How does a small protein hold on to a surface where charged side chains lie among oily ones? Burying nonpolar groups is favorable, but every charge or polar group taken out of water needs a new partner. That is the problem posed by the helices and loops of our target, a carboxymuconolactone decarboxylase-like domain-containing protein from Bacilli.

The target sequence: MVNKPITEKLSPKFKDFTPDLSSYTDNILFKEVWLDEKLDSKTRSIVTLTILATLGNTEQMPFHLEIAYKNGVTKDELSALCTHLAFYIGWPQAMALLNKIIL

The starting binder, a nanobody: QVQLQESGGGLVQAGGSLRLSCAASRSIPDFIRMNWYRQPPGMQRELVATIRGFDFTKYADSVKGRFTISRDRARNTVYLQMNSLKPEDTGVYYCNAVPFESPDYDSDHYWGQGTQVTVSS

All structures and binding outcomes here are computed, not measured. Residues are numbered sequentially along each chain, not by an antibody scheme. Every mutation is in the binder, whose variable loops are CDR1, CDR2 and CDR3, and each step builds on the best design so far.

## Step 1: Positions 52 and 100

Following Arg52Tyr + Phe100Trp, how does the binder compare with the starting design? It is predicted to bind worse. CDR2 trades a positive charge for an aromatic ring, and CDR3 gets a larger ring. Neither design can be placed reliably on the target, so contacts cannot tell us why.

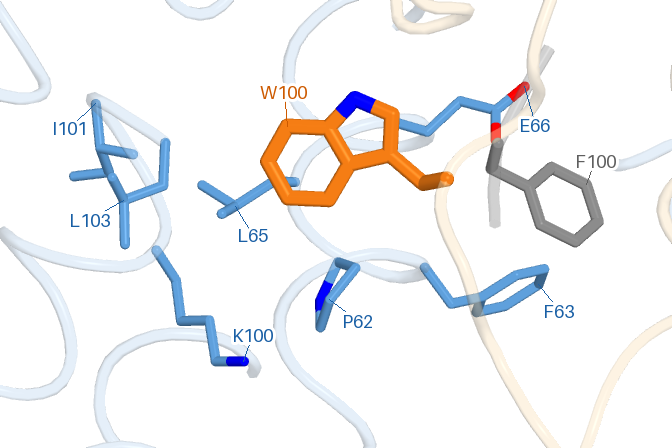
Phe100Trp near target Pro62, Phe63 and Glu66, with the old side chain in gray, the new one in orange and target residues in blue. Dashes in these pictures mark polar contacts in a single prediction; the text counts only contacts that most of the models share.

## Step 2: Positions 31 and 105

How does Phe31Gly + Tyr105Leu fare? Worse, in the prediction. CDR1 and CDR3 each lose a ring, which may remove surface useful for burial, though the placement remains uncertain.

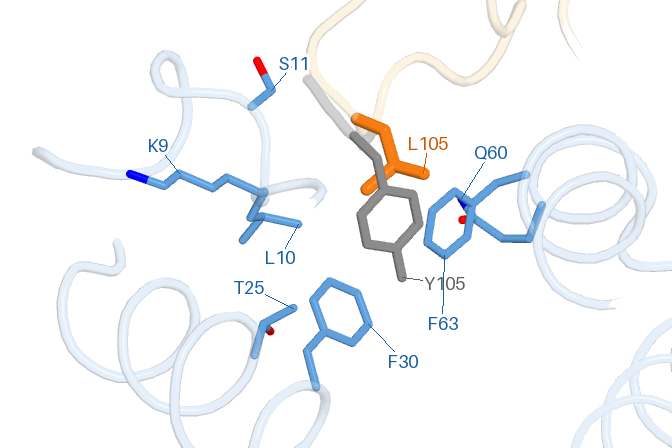
Tyr105Leu with target residues including Leu10, Ser11, Thr25 and Phe63.

## Step 3: Positions 52, 100 and 104

What does Arg52Val + Phe100Met + Asp104Leu do to binding? It weakens predicted binding. Charges in CDR2 and CDR3 give way to hydrocarbon, and a ring becomes a flexible chain. This oilier binder still finds no convincing position.

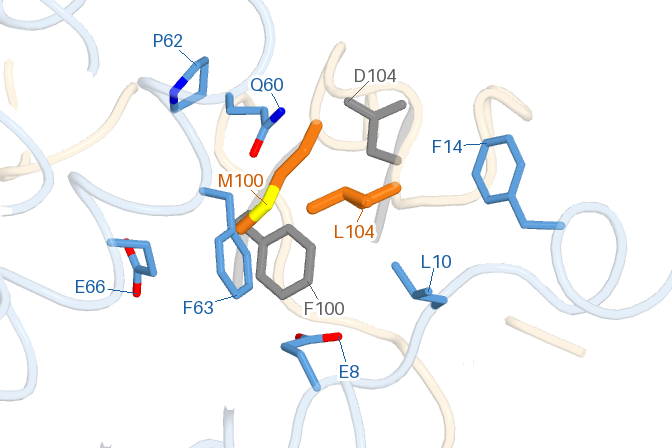
Asp104Leu and Phe100Met, shown with target Leu10, Phe14, Phe63 and Glu66.

## Step 4: Positions 32, 100 and 101

After Ile32Arg + Phe100Met + Glu101Arg, how does the binder compare with the start? It is expected to bind less well. CDR1 and CDR3 both become more positive, but we have no dependable structure to show whether either arginine finds an acidic partner.

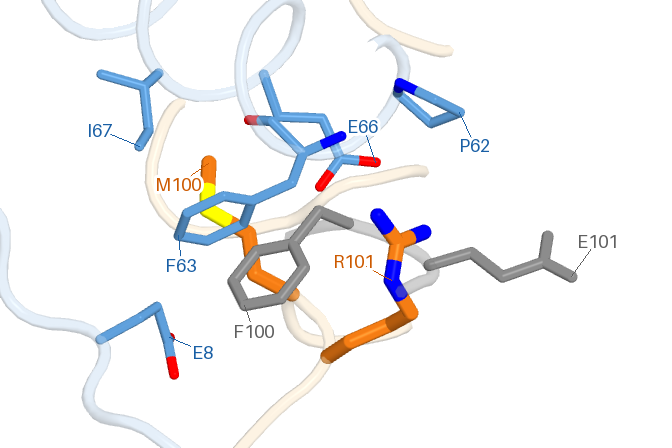
Phe100Met and Glu101Arg, shown with target Glu8, Phe63 and Glu66.

## Step 5: Positions 58 and 105

How would you expect Lys58Asn + Tyr105Gly to fare? It fares worse in the model. CDR2 loses a long, charged side chain, and CDR3 swaps a ring for backbone freedom. Flexibility can be costly to freeze on binding, but no trustworthy contacts support that explanation here.

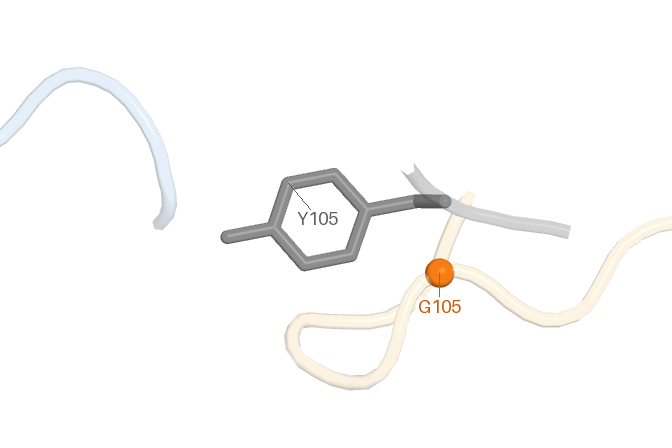
Tyr105Gly, with the old binder laid onto the new pose and no target residue close enough to draw.

## Step 6: Positions 54, 100 and 106

What is the effect of Phe54Gln + Phe100Val + Asp106Ile? Computed binding weakens. A CDR2 ring becomes a polar amide, while CDR3 takes on branched, nonpolar side chains. With the complex unsettled, the cause stays open.

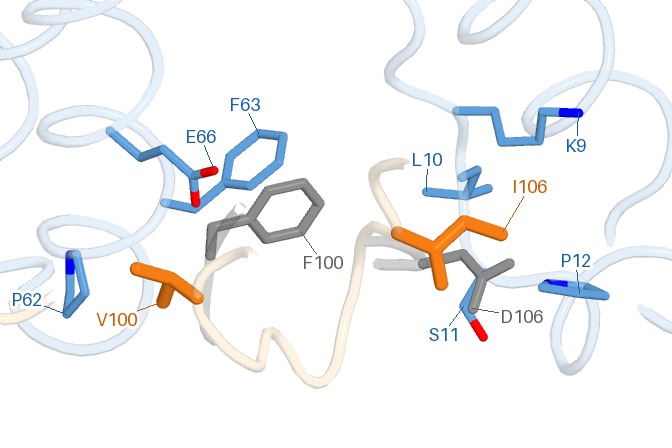
Asp106Ile and Phe100Val, shown with target Leu10, Ser11, Pro62 and Phe63.

## Step 7: Positions 101 and 105

With Glu101Lys + Tyr105Phe, how does the binder measure up? It is predicted to bind worse than the start. CDR3 has a charge reversed and a hydroxyl removed, and the uncertain placement lets us blame neither in particular.

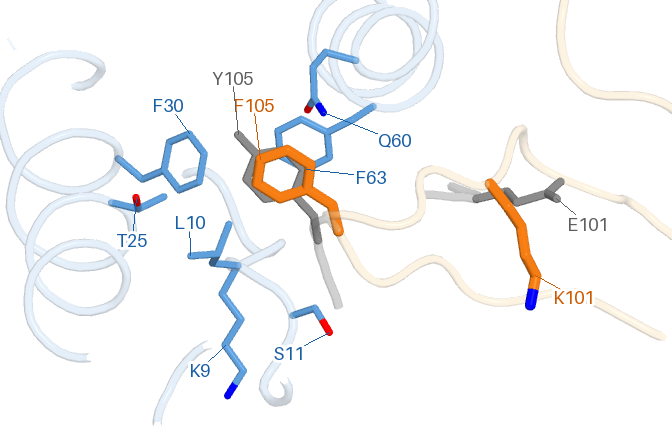
Tyr105Phe and Glu101Lys, shown with target Lys9, Leu10, Thr25 and Phe63.

## Step 8: Positions 56 and 100

How does Phe56Tyr + Phe100Gln do against the target? Worse, by the prediction. Both changes add polarity, a hydroxyl in CDR2 and an amide in CDR3. Such groups need partners when buried, and the model is too uncertain to identify any.

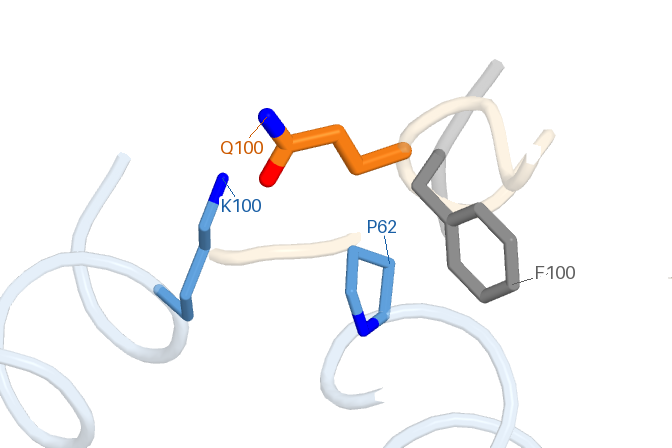
Phe100Gln with target Pro62 and Lys100, the old binder laid onto the new pose.

## Step 9: Positions 56, 100 and 105

What does Phe56Glu + Phe100Ile + Tyr105His do to binding? It is expected to weaken it. Large aromatic side chains become an acid, a branched hydrocarbon and a smaller polar ring. No reliable interface emerges to explain the loss.

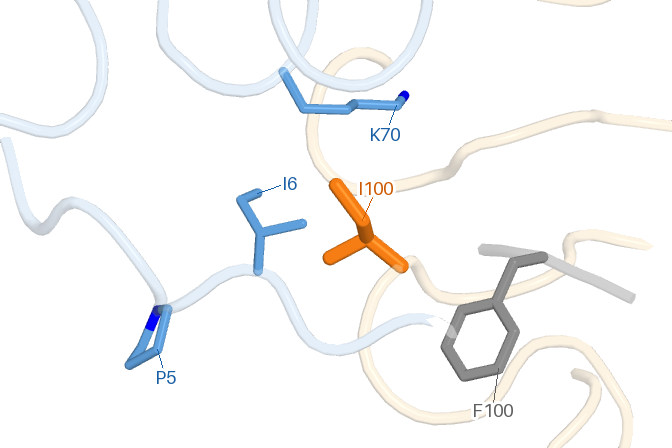
Phe100Ile with target Pro5, Ile6 and Lys70, the old binder overlaid on the new pose.

## Step 10: Positions 56, 103 and 106

Following Phe56Arg + Pro103Ala + Asp106Leu, where does the binder stand? Below the start in predicted binding. CDR2 gains a charge, and CDR3 loses both a proline constraint and an acid. Where these loops meet the target is still unclear.

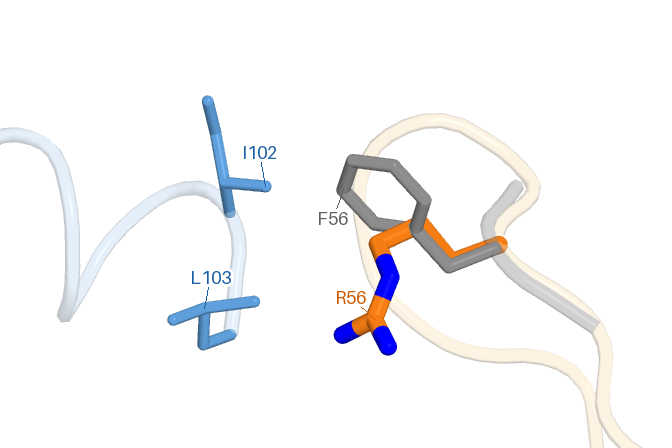
Phe56Arg with target Ile102 and Leu103, the old binder overlaid on the new pose.

## Step 11: Positions 33 and 58

How does Arg33Lys + Lys58Ser fare? It is computed to fare worse. The CDR1 change keeps its positive charge and the CDR2 change removes one, again with no dependable contacts to interpret. The start remains the best design so far.

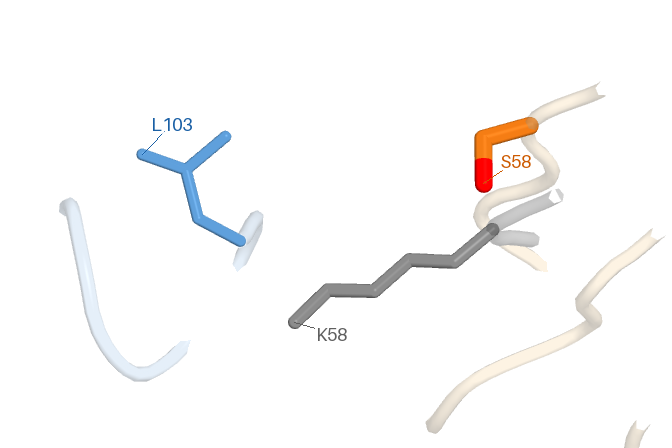
Lys58Ser beside target Leu103.

## Step 12: Positions 52, 53 and 100

What does Arg52Asn + Gly53Asn + Phe100Tyr do to binding? It greatly strengthens predicted binding, and the binder now has a well-defined position. In CDR2, Asn52 hydrogen-bonds to the backbone of target Ile101 and rests against target Leu103, while Asn53 meets target Tyr69. In CDR3, Tyr100 lies against target Leu10 and Phe63.

A short, neutral amide plausibly fits beside that backbone better than a long arginine, and tyrosine keeps a ring for its nonpolar neighbors while adding a hydroxyl. Since the mutations arrive together, none earns the credit alone. All three are carried forward.

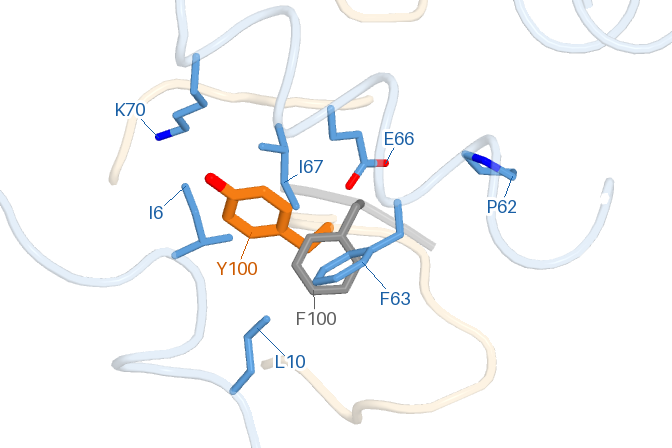
Phe100Tyr with target residues including Leu10, Phe63, Glu66 and Lys70.

## Step 13: Positions 32 and 99

Following Ile32Leu + Pro99Arg, how does the binder compare with the best design so far? It is predicted to bind far better. Binder Pro99 only grazes target Glu66, whereas Arg99 forms a salt bridge with target Glu8, despite approaching the positive charge of target Lys70. In CDR1, Leu32 touches target Glu66 more lightly than Ile32 does.

The neighbors adjust as well. Binder Phe31 gains contact with target Glu66, Asn53 moves from target Tyr69 to that same glutamate, and Phe54 reaches target Thr74. Binder Pro103 loses a backbone hydrogen bond to target Lys13, and Asp104 leaves target Phe14. The salt bridge is an attractive explanation, but removing proline may also free CDR3, and the leucine's share is unknown. Both mutations are kept.

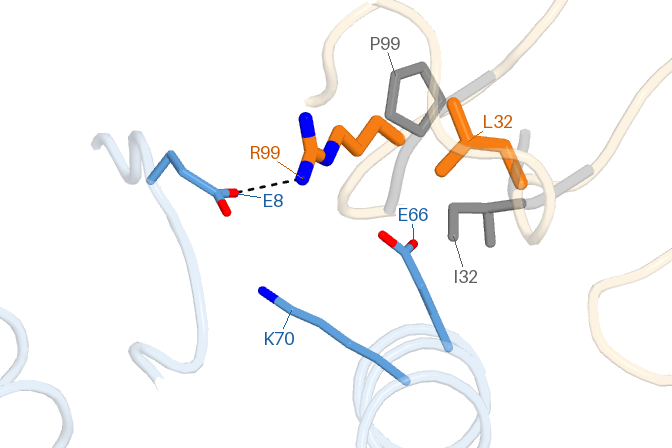
Pro99Arg and Ile32Leu, shown with target Glu8, Glu66 and Lys70.

## Step 14: Positions 57 and 106

How does Thr57Leu + Asp106Ser fare against that design? Far worse, in the prediction. Binder Asp106 holds target Ser11 through backbone pairing and further hydrogen bonding, while Ser106 keeps no lasting contact. At position 57, threonine brushes target Ile102 and Leu103, and leucine only the latter.

The binder shifts, with Phe31 leaving target Tyr69 and Phe54 leaving target Lys75. Serine may be a poor substitute for a carboxylate as a hydrogen-bond acceptor here, although the bulkier Leu57 could also contribute. Neither mutation is kept.

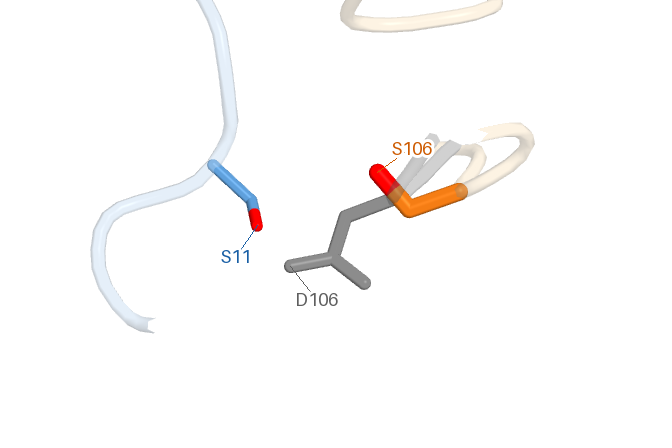
Asp106Ser with target Ser11, the old binder laid onto the new pose.

## Step 15: Positions 50, 105 and 106

What happens to binding with Thr50Phe + Tyr105Leu + Asp106Asn? It weakens sharply in the model. Binder Tyr105 nestles among target Leu10, Ser11, Pro12, Thr25 and Phe63, but Leu105 lies against target Glu59 and Gln60 instead. Asn106 loses the aspartate's hydrogen bonds and merely skims target Ser11.

In CDR2, Phe50 makes fuller contact with target Leu103 than threonine does, yet the binder moves and its Phe31 loses target Glu66, Tyr69 and Lys70. That local gain apparently cannot pay for dislodging CDR3, and the variant is set aside.

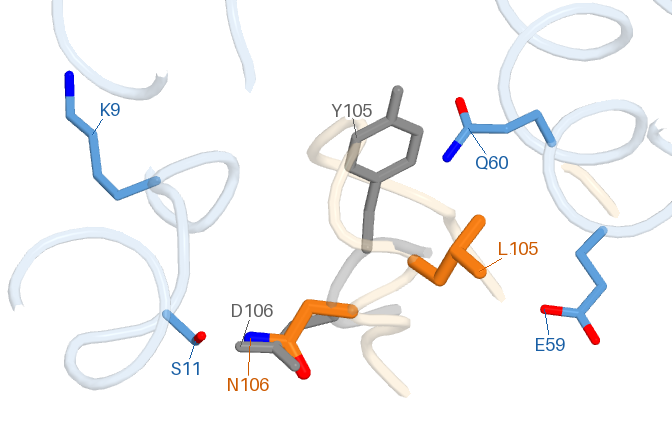
Tyr105Leu and Asp106Asn with target Lys9, Ser11, Glu59 and Gln60, the old binder overlaid on the new pose.

## Step 16: Positions 98 and 105

After Val98Leu + Tyr105Asn, how does the binder compare with the best design so far? It is expected to bind far worse. Leu98 loses the valine's faint contact with target Glu66. Asn105 leaves the tyrosine's niche and only brushes target Glu59, Gln60 and Pro62, and binder Phe31 again comes away as the pose changes. An amide can hydrogen-bond, but it probably lacks the broad face this niche favors. We keep neither change.

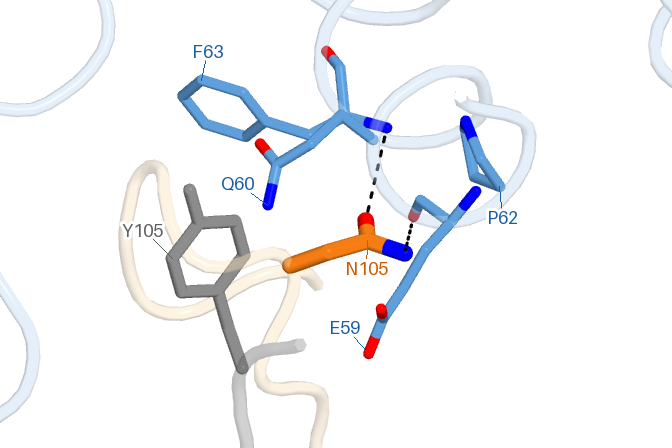
Tyr105Asn with target Glu59, Gln60, Pro62 and Phe63, the old binder laid onto the new pose.

## Step 17: Positions 32, 101 and 105

How would you expect Leu32Glu + Glu101Met + Tyr105Arg to fare? Far worse, according to the prediction. Arg105 forms a salt bridge with target Glu59 but abandons the tyrosine's contacts. Binder Glu101 lies against target Pro62 and pairs its backbone with that of target Phe63, whereas Met101 pairs with target Lys9. Glu32 presses against target Glu66, a potentially unfavorable meeting of acids.

The binder shifts, pulling its Phe31 off the target helix. A new salt bridge, then, need not compensate for what is lost around it, and the variant is dropped.

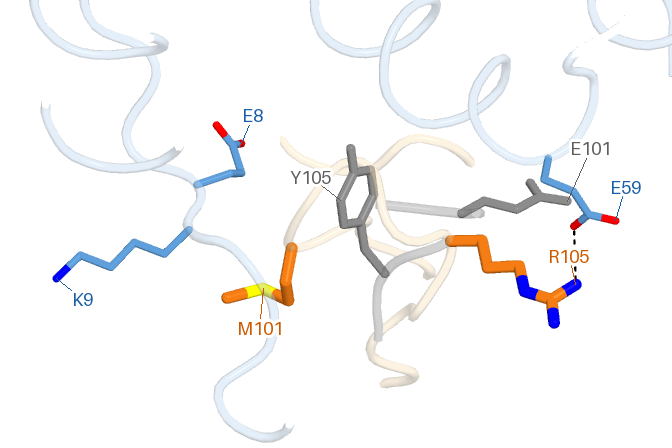
Tyr105Arg and Glu101Met with target Glu8, Lys9 and Glu59, the old binder overlaid on the new pose.

## Step 18: Positions 101 and 103

What does Glu101Gln + Pro103Val do to binding? It greatly weakens computed binding. Gln101 loses the backbone hydrogen bond with target Phe63 and makes only glancing contacts. Binder Pro103 rests on target Glu59, while Val103 ends up against target Leu10 and Phe14. The pose changes, and binder Phe31 loses its contacts. Proline's rigidity, glutamate's charge or both may keep CDR3 in register. Neither mutation is carried forward.

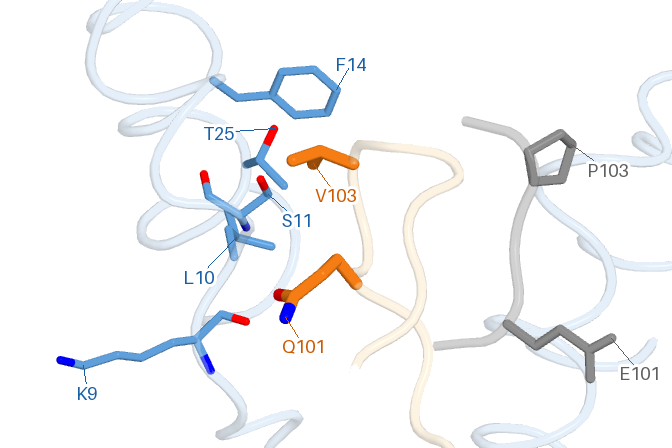
Pro103Val and Glu101Gln with target Lys9, Leu10, Ser11 and Phe14, the old binder laid onto the new pose.

## Step 19: Positions 56, 58 and 105

Following Phe56Ile + Lys58Asn + Tyr105Gly, how does the binder compare with the best design so far? It is predicted to bind far worse. Ile56 retains target Ile101 and Ile102 but loses the ring's contact with target Lys75. Asn58 trades the lysine's contact with target Leu103 for a hydrogen bond to the backbone of target Ile102.

Gly105 has no side chain to fill the tyrosine's niche and only skims target Glu59 and Gln60. As the binder moves, Asn52 leaves target Leu103 and Tyr100 leaves target Thr7. The missing tyrosine is a likely contributor, though it cannot be separated from the CDR2 changes.

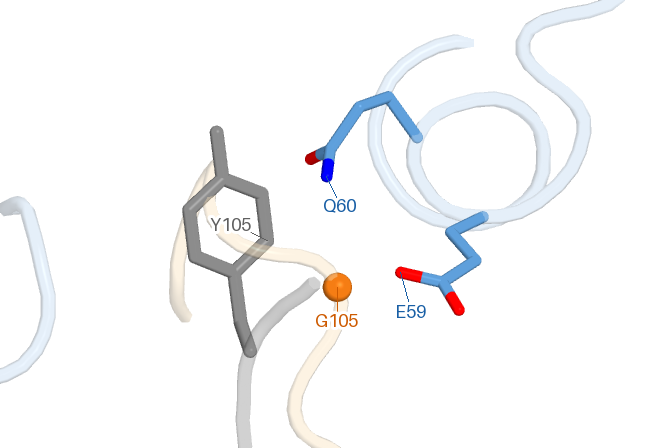
Tyr105Gly with target Glu59 and Gln60, the old binder overlaid on the new pose.

## What does this target want?

The best design overall comes from step 13. It carries Ile32Leu + Arg52Asn + Gly53Asn + Pro99Arg + Phe100Tyr and is predicted to bind far better than the start, with a confidently modelled interface.

Its sequence: QVQLQESGGGLVQAGGSLRLSCAASRSIPDFLRMNWYRQPPGMQRELVATINNFDFTKYADSVKGRFTISRDRARNTVYLQMNSLKPEDTGVYYCNAVRYESPDYDSDHYWGQGTQVTVSS

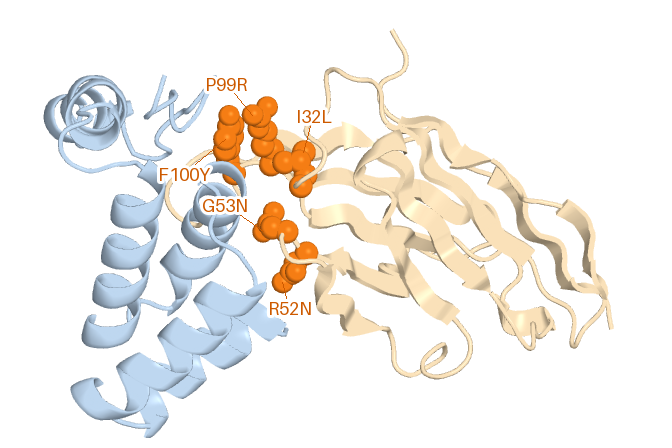
The final complex, with the target in pale blue, the binder in pale orange and side chains that differ from the start as orange spheres.

The predictions favor aromatic side chains across all three loops. Binder Phe31 lies along target Glu66, Tyr69 and Lys70. Phe54 sits among target Leu65, Tyr69, Thr74, Lys75 and Leu78, and Phe56 covers target Lys75, Ile101 and Ile102. Binder Tyr100 and Tyr105 each span the target's N-terminal loop and its Phe63.

Around those rings, they favor well-placed polar groups: a short amide at binder position 52 for the backbone of target Ile101, arginine at 99 for target Glu8, and aspartate at 106 for target Ser11. They also favor keeping binder Glu101 and Pro103, in a stretch of CDR3 whose backbone pairs with target Phe63 and Lys13.

And what should we avoid? The predictions go against replacing binder Tyr105 with a small, aliphatic or charged residue, neutralizing Asp106, or gaining a local contact at the price of shifting the binder. Since no mutation is tested alone, what they support most firmly is the combination: broad rings against the target, held in register by matched polar contacts.